# Mutations in a minibinder against the PhiH1 repressor-like protein

The target is the PhiH1 repressor-like protein, with this sequence: MRKPGDWMQNPTDERILEVLNTGLELGPSTIARNIDRHRTGVSRRLSVLTDYGLAKQVDDGYYAITDLGEQYLEGELDASELDESANGH

The starting binder has this sequence: MEEFLKEIKKKLEKDPEFKKLVEEFVKEGGSEEKLEKIINSKKAEEILKELAEEKGLSKKQYKNLKDKFADFLEDELDKLVKSQ

Co-folded model of the target and the binder:
């Protein structure tokens, strides 16, 4: 069972991570189309997910899931314990 | 939290520039350009900062409030487009 933090906005955040969990590097517009949300909102959530270390920016405008993001989706991570500095660890 | 979001929306709806942007957004059928301008408006930022100071919000709480308001407003604007 997934363990979200209060900083998350689900289901949107989880849908973003699920799309990225296909292994593709994707931009906000492509992600937004596939989860039926506005690009503006998806871009905002990608920035937050990156700050918390669940996603990473791989090029200007492209994102991928991190190992931490995969652990979240598998219920192996408690996202409530994350900080927006990618935990500095 | 929802009470604060509704209060912010009520104050923002009185701003003539906000009203104009919303009218354009609806006329264009929900354009991303106008949505971005609406959510990032200077008036919205002023109202959010004023509420944050009034309630003594931490930096983290303020950032969360801004993110939640953006999501709330996006949903409210989409409802408005669909009701047309």
């Amino acid at each position: 069972m997934r363990k979200p933090g209060d900083w998350m906005q689900n289901p949107t955040d989880e849908r973003i991570l699920e799309v990225l969990n296909t292994g593709l590097e994707l931009g906000p517009s492509t992600i937004a189309r596939n989860i039926d949300r506005h690009r503006t909102g998806v871009s905002r959530r990608l920035s937050v997910l990156t700050d918390y270390g669940l996603a990473k920016q791989v090029d200007d405008g492209y994102y991928a899931i991190t190992d931490l993001g995969e652990q979240y989706l598998e219920g192996e991570l408690d996202a409530s314990e994350l900080d927006e500095s990618a935990n500095g660890h | 939290m929802e009470e604060f979001l509704k209060e912010i929306k009520k104050k923002l709806e009185k701003d003539p520039e906000f009203k104009k942007l919303v009218e354009e957004f609806v006329k264009e059928g929900g354009s991303e350009e106008k949505l971005e301008k609406i959510i990032n408006s200077k008036k919205a930022e002023e109202i959010l900062k004023e509420l944050a100071e009034e309630k003594g919000l931490s930096k983290k709480q303020y950032k969360n409030l801004k993110d939640k308001f953006a999501d709330f407003l996006e949903d409210e604007l989409d409802k408005l487009v669909k009701s047309q």

All structures and binding effects described here are computed predictions, and none has been measured.

Step 1. Valine in place of Ala70 in the binder is predicted to give looser binding than the starting design, which is the first reference. Neither version settles into a reliable position on the target, so no contact explains the difference. Alanine stays.

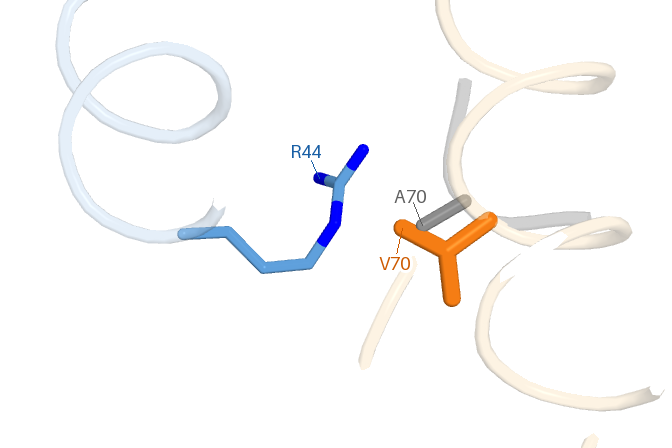
Valine in place of Ala70 near the target's Arg44, with the old side chain in gray, the new one in orange and target residues in blue. These views use one predicted model apiece and draw its polar contacts as dashes; some don't hold up in repeat predictions, and the text doesn't count them.

Step 2. Phenylalanine in place of Asp71 appears to improve predicted binding. With aspartate, the binder has no well-defined placement. With phenylalanine it docks, and the ring, on the binder's fifth helix, lies against the target's Thr12, Arg37, Gly41 and Arg45. Glycine leaves room for a large neighbor and arginines offer broad surfaces to an aromatic ring, so Phe71 probably serves as an anchor. This design becomes the reference.

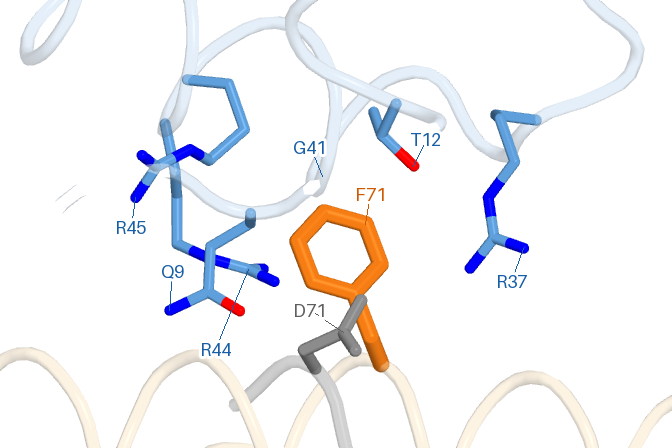
Phenylalanine in place of Asp71, with the target's Gln9, Thr12, Arg37, Gly41, Arg44 and Arg45.

Step 3. Within the binder, threonine in place of Ala70 decreases the computed affinity. The alanine only grazes the target's Arg44, yet the mutant has no dependable docked position. Threonine and valine both branch close to the backbone, which suits a helix less well than alanine does and may explain both results. The reference is unchanged.

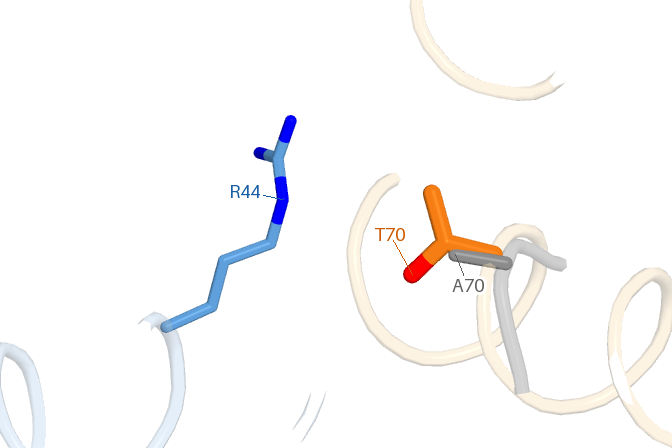
Threonine in place of Ala70, with the target's Arg44.

Step 4. With phenylalanine in place of Lys63 and serine in place of Glu74, the binder is expected to bind much worse. In the reference, Lys63 forms a salt bridge with the target's Glu84, while Glu74 pairs with the target's Arg37 and Arg44 and rests against its His38. Neither replacement carries a charge, and the complex becomes ill defined. This step cannot divide the loss between the two mutations, and both are dropped.

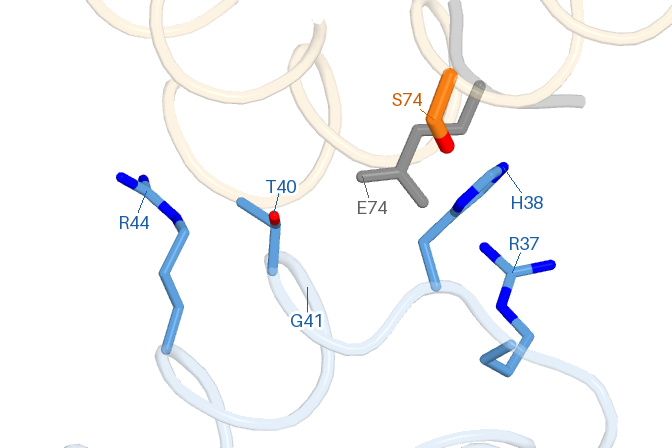
Serine in place of Glu74, with the target's Arg37, His38, Thr40, Gly41 and Arg44.

Step 5. Aspartate in place of Lys68 seems to hurt binding in the model. The lysine, on the fifth helix, makes only glancing contact with the target's Gln9, and the mutant finds no reliable placement. So slight a contact hardly explains the result, though a negative charge may be unwelcome here. Lysine is retained.

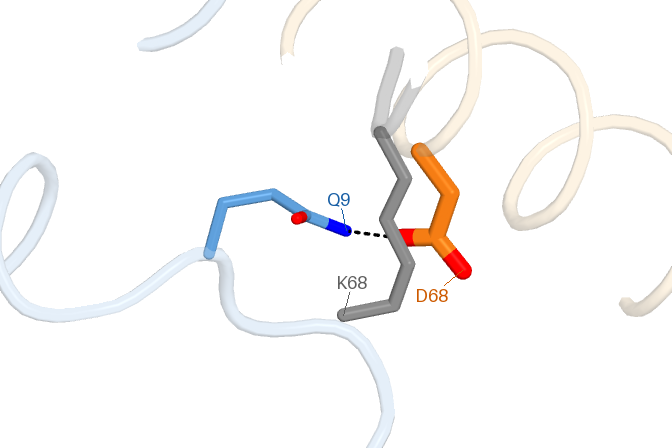
Aspartate in place of Lys68, with the target's Gln9.

Step 6. For the binder carrying serine in place of Lys68, association with the target is predicted to be favored over the reference. Serine forms a hydrogen bond with the target's Gln9, which the lysine merely brushed, and the binder's Phe71 now leans on that glutamine too. Since aspartate does poorly here, shortness alone is evidently not enough, and the neutral hydroxyl is the likely advantage. The reference now includes Ser68.

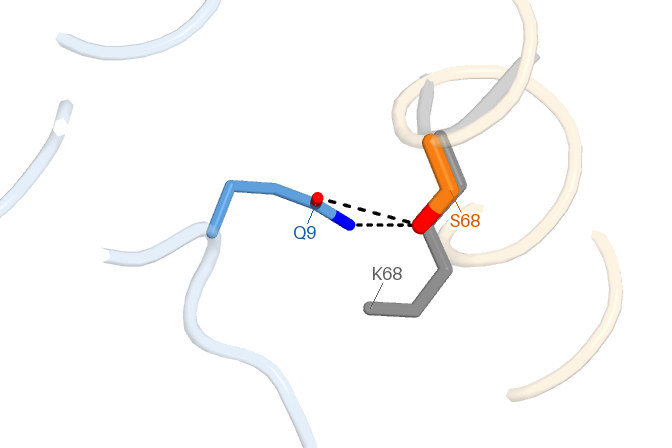
Serine in place of Lys68, with the target's Gln9.

Step 7. Alanine in place of Leu35, together with leucine in place of Glu36, produces far looser predicted binding. Both positions lie on the binder's third helix, where Leu35 sits against the target's His38 and Glu36 just reaches its Thr40. The double mutant has no settled position. Loss of the nonpolar cover on the histidine is a plausible cause, but the mutations are not tested apart. Neither is kept.

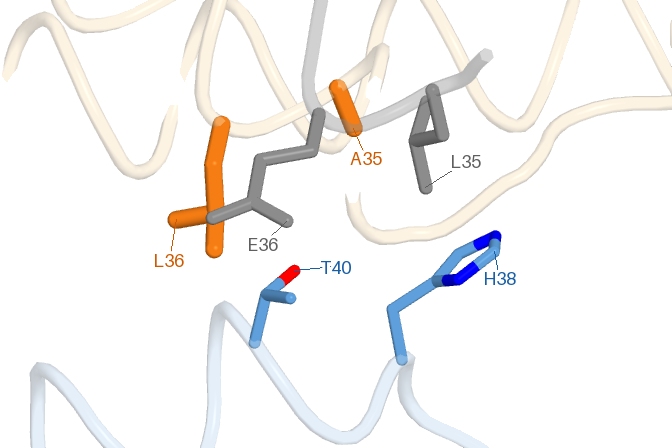
Alanine in place of Leu35 and leucine in place of Glu36, with the target's His38 and Thr40.

Step 8. Glutamate in place of Asp75 appears to impair predicted binding severely. The aspartate, on the fifth helix, forms a salt bridge with the target's Arg37, whereas the glutamate version cannot be placed with confidence. The charge is the same and the side chain is just one carbon longer, which suggests that this pairing depends on exact reach. Asp75 remains.

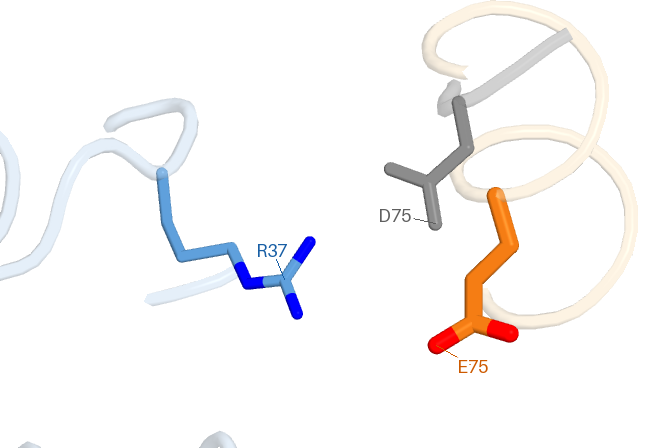
Glutamate in place of Asp75, with the target's Arg37.

Step 9. Tyrosine in place of Phe25, on the binder's second helix, increases its computed affinity. Phenylalanine has no lasting contact with the target, but tyrosine, with its added hydroxyl, forms a hydrogen bond to the target's His38. Nearby, the binder's Glu32 trades a hydrogen bond with His38 for a salt bridge with the target's Arg39, and its Glu36 gains a hydrogen bond and packing with the target's Thr40. The binder's Leu35 eases away from the histidine, and its Lys63 loses the salt bridge to Glu84. The benefit may reflect this whole rearrangement, and Tyr25 is carried forward.

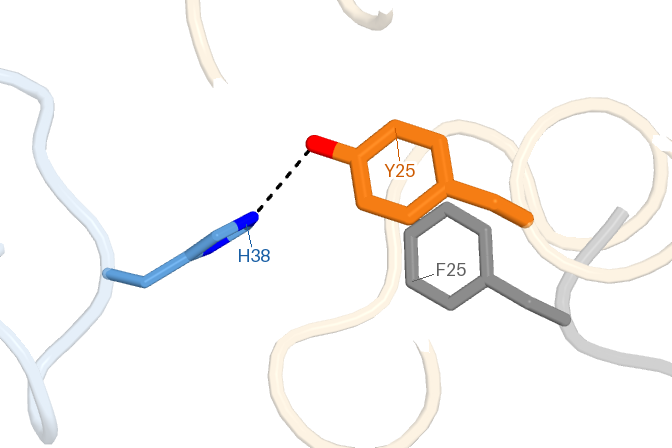
Tyrosine in place of Phe25, with the target's His38.

Step 10. With phenylalanine in place of Asn64 and serine in place of Glu74, the binder is expected to bind far less well. In the reference, Asn64 forms hydrogen bonds with the target's Gln9 and the backbone of its Asp6. Glu74 lies against the target's Arg37 and His38, making a salt bridge to the first and a hydrogen bond to the backbone of the second. The mutant lacks a reliable placement and is discarded. Ser74 is shared with step 4, which casts suspicion on it without isolating it.

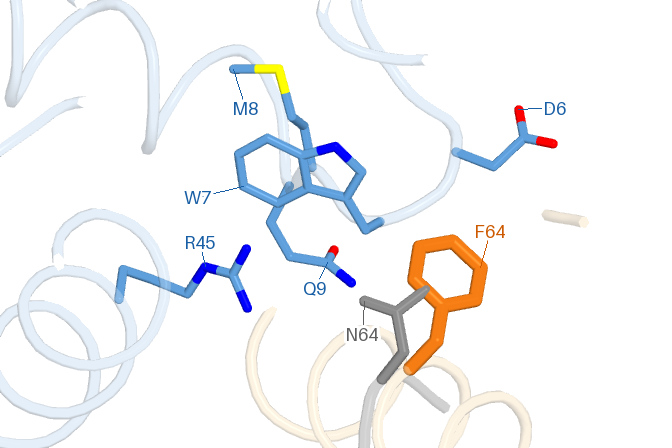
Phenylalanine in place of Asn64, with the variant laid onto the earlier design's pose, beside the target's Asp6, Trp7, Met8, Gln9 and Arg45.

Step 11. Phenylalanine in place of Leu35 seems to help binding in the model. Leucine by now scarcely reaches the target's His38, and the larger ring probably closes that gap. Both Phe35 and the binder's Tyr25 now pack against the histidine, and the binder's Asn40 gains a hydrogen bond to the target's Arg44. The binder's Glu32 gains packing against the target's Arg39 but loses a hydrogen bond to its backbone, and Glu36 gives up its hold on the target's Thr40. Phe35 joins the reference.

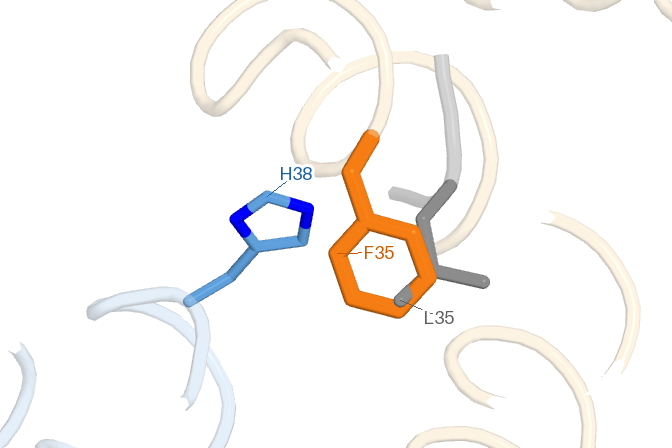
Phenylalanine in place of Leu35, with the target's His38.

Step 12. For the binder carrying phenylalanine in place of Asn64 alone, predicted association is about on par with the reference. The side-chain hydrogen bond to the target's Gln9 goes, while the one from the binder's backbone survives. The new ring lies against the target's Trp7 and Gln9, and the binder's Phe71 loses touch with that glutamine. Gains and losses appear to cancel, so Asn64 stays. Although the reference has changed since step 10, this result points to Ser74 as the main cause of that loss.

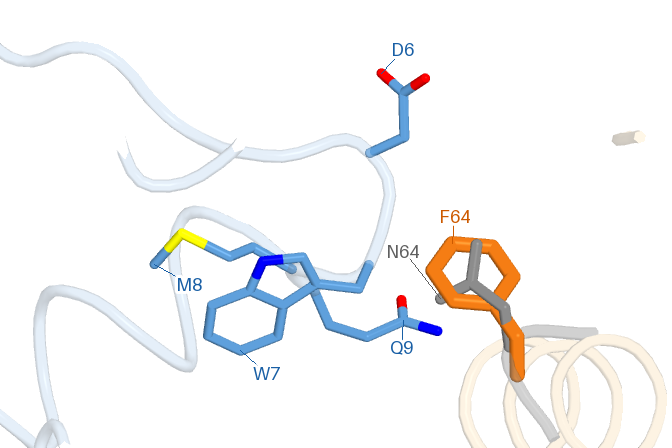
Phenylalanine in place of Asn64, with the target's Asp6, Trp7, Met8 and Gln9.

Step 13. Aspartate in place of both Ser68 and Phe71 produces much looser predicted binding. The mutations remove the serine that bonds to the target's Gln9 and the ring that lies among its Gln9, Thr12, Arg37, Gly41 and Arg45, and no clear complex remains. Their shares cannot be separated, but aspartate has already fared poorly at each position. Even beside arginines, a negative charge seems no substitute for the ring. The reference stands.

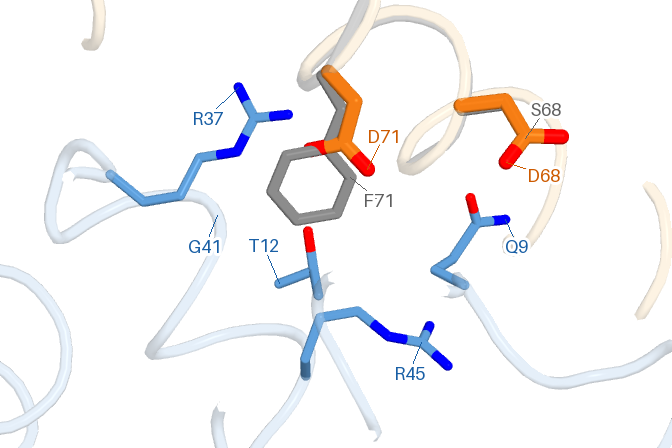
Aspartate in place of Phe71 and Ser68, with the variant laid onto the earlier design's pose, beside the target's Gln9, Thr12, Arg37, Gly41 and Arg45.

Step 14. Alanine in place of Glu36, combined with aspartate in place of Lys63, appears to improve predicted binding. Alanine grazes the target's Thr40 just as glutamate does. Lys63 again pairs with the target's Glu84 in the current reference, whereas Asp63 makes no steady contact, and the binder's Glu32 also loses its salt bridge to the target's Arg39. These contacts do not explain the gain, and neither mutation can be credited alone. Both are carried forward.

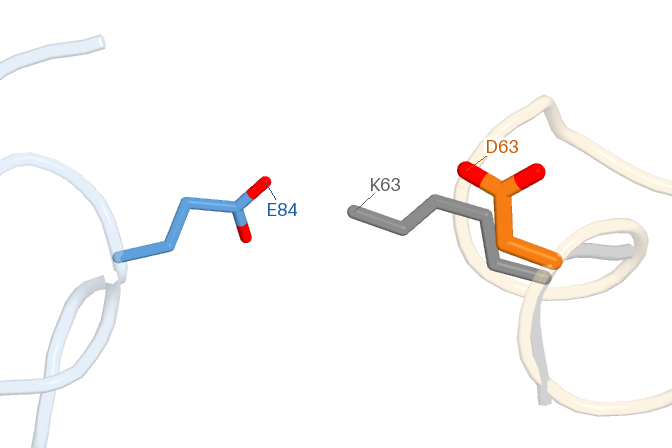
Aspartate in place of Lys63, with the target's Glu84.

Step 15. Serine in place of Ile39 decreases the binder's computed affinity. Isoleucine, on the third helix, packs against the target's Thr40, which the small serine hardly reaches. The binder's neighboring Asn40 also loses its hydrogen bond to the target's Arg44. Nonpolar bulk probably steadies this part of the interface, and Ile39 is retained.

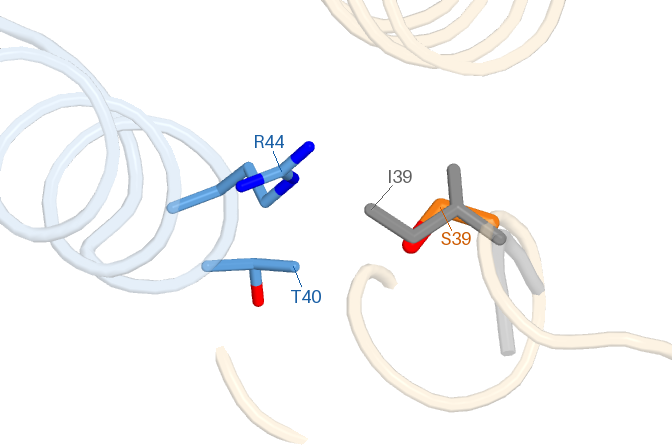
Serine in place of Ile39, with the target's Thr40 and Arg44.

Step 16. With serine in place of Glu32, the binder is expected to bind about as well as the reference. Glutamate rests against the target's Arg39, while serine instead touches the target's His38 and forms a hydrogen bond with it. One contact seems to make up for the other, and the reference keeps Glu32.

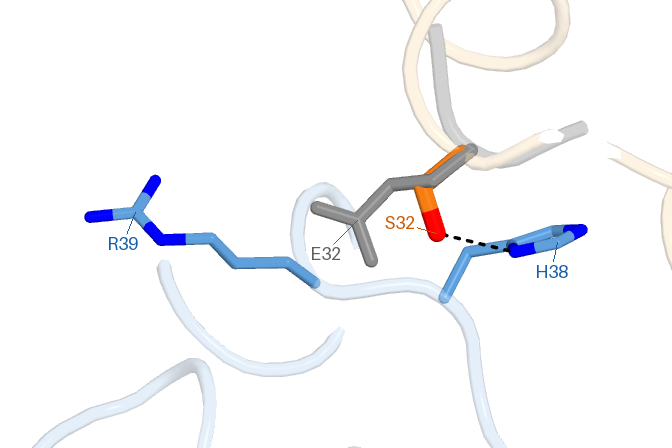
Serine in place of Glu32, with the target's His38 and Arg39.

Step 17. Asparagine in place of Phe35 seems to hurt binding in the model. Asparagine still lies against the target's His38, and the binder's Glu32 even gains hydrogen bonds to that histidine and to the backbone of the target's Arg39. These evidently do not compensate, perhaps because a small polar amide covers the histidine less well than an aromatic ring. Phe35 stays.

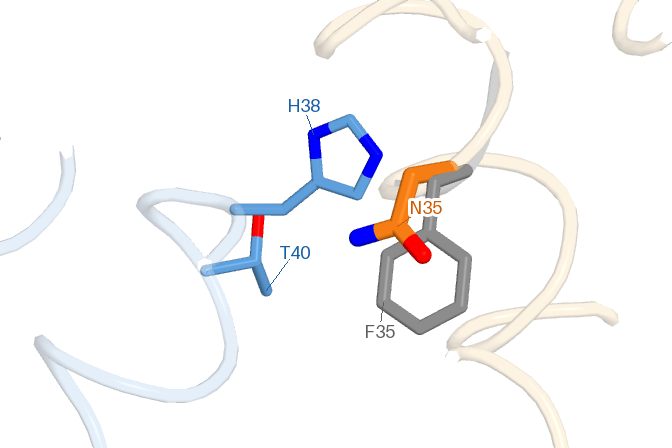
Asparagine in place of Phe35, with the target's His38 and Thr40.

The best design is the reference from step 14, which differs from the start at Tyr25, Phe35, Ala36, Asp63, Ser68 and Phe71. It has a well-defined modelled interface and is predicted to bind far better than the starting binder. Its sequence is: MEEFLKEIKKKLEKDPEFKKLVEEYVKEGGSEEKFAKIINSKKAEEILKELAEEKGLSKKQYDNLKDSFAFFLEDELDKLVKSQ

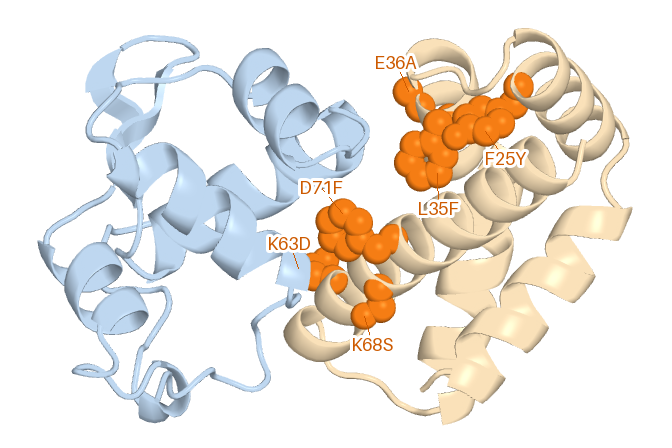
The whole final complex, with the target in pale blue, the binder in pale orange and the side chains that differ from the start as orange spheres.

The predictions favor a binder whose fifth helix sets an aromatic ring at position 71 among the target's Gln9, Thr12, Arg37, Gly41 and Arg45. Acidic residues flank that ring: Glu74 and Asp75 pair with the target's Arg37, and Asp67, which is never varied, pairs with its Arg44 and Arg45. A small neutral hydroxyl at binder position 68 suits the target's Gln9, while position 64 accepts asparagine or phenylalanine. The binder's Lys60, also untested, pairs with the target's Glu84, and a salt bridge from position 63 appears dispensable.

On the second and third helices, the predictions favor tyrosine at 25 and phenylalanine at 35 around the target's His38, with isoleucine at 39 against its Thr40 and Asn40 bonded to its Arg44. Binder position 32 tolerates glutamate or serine. They disfavor valine or threonine at 70, aspartate at 68 or 71, the longer glutamate at 75, small polar residues at 35 or 39 and, judging from paired mutations only, serine at 74.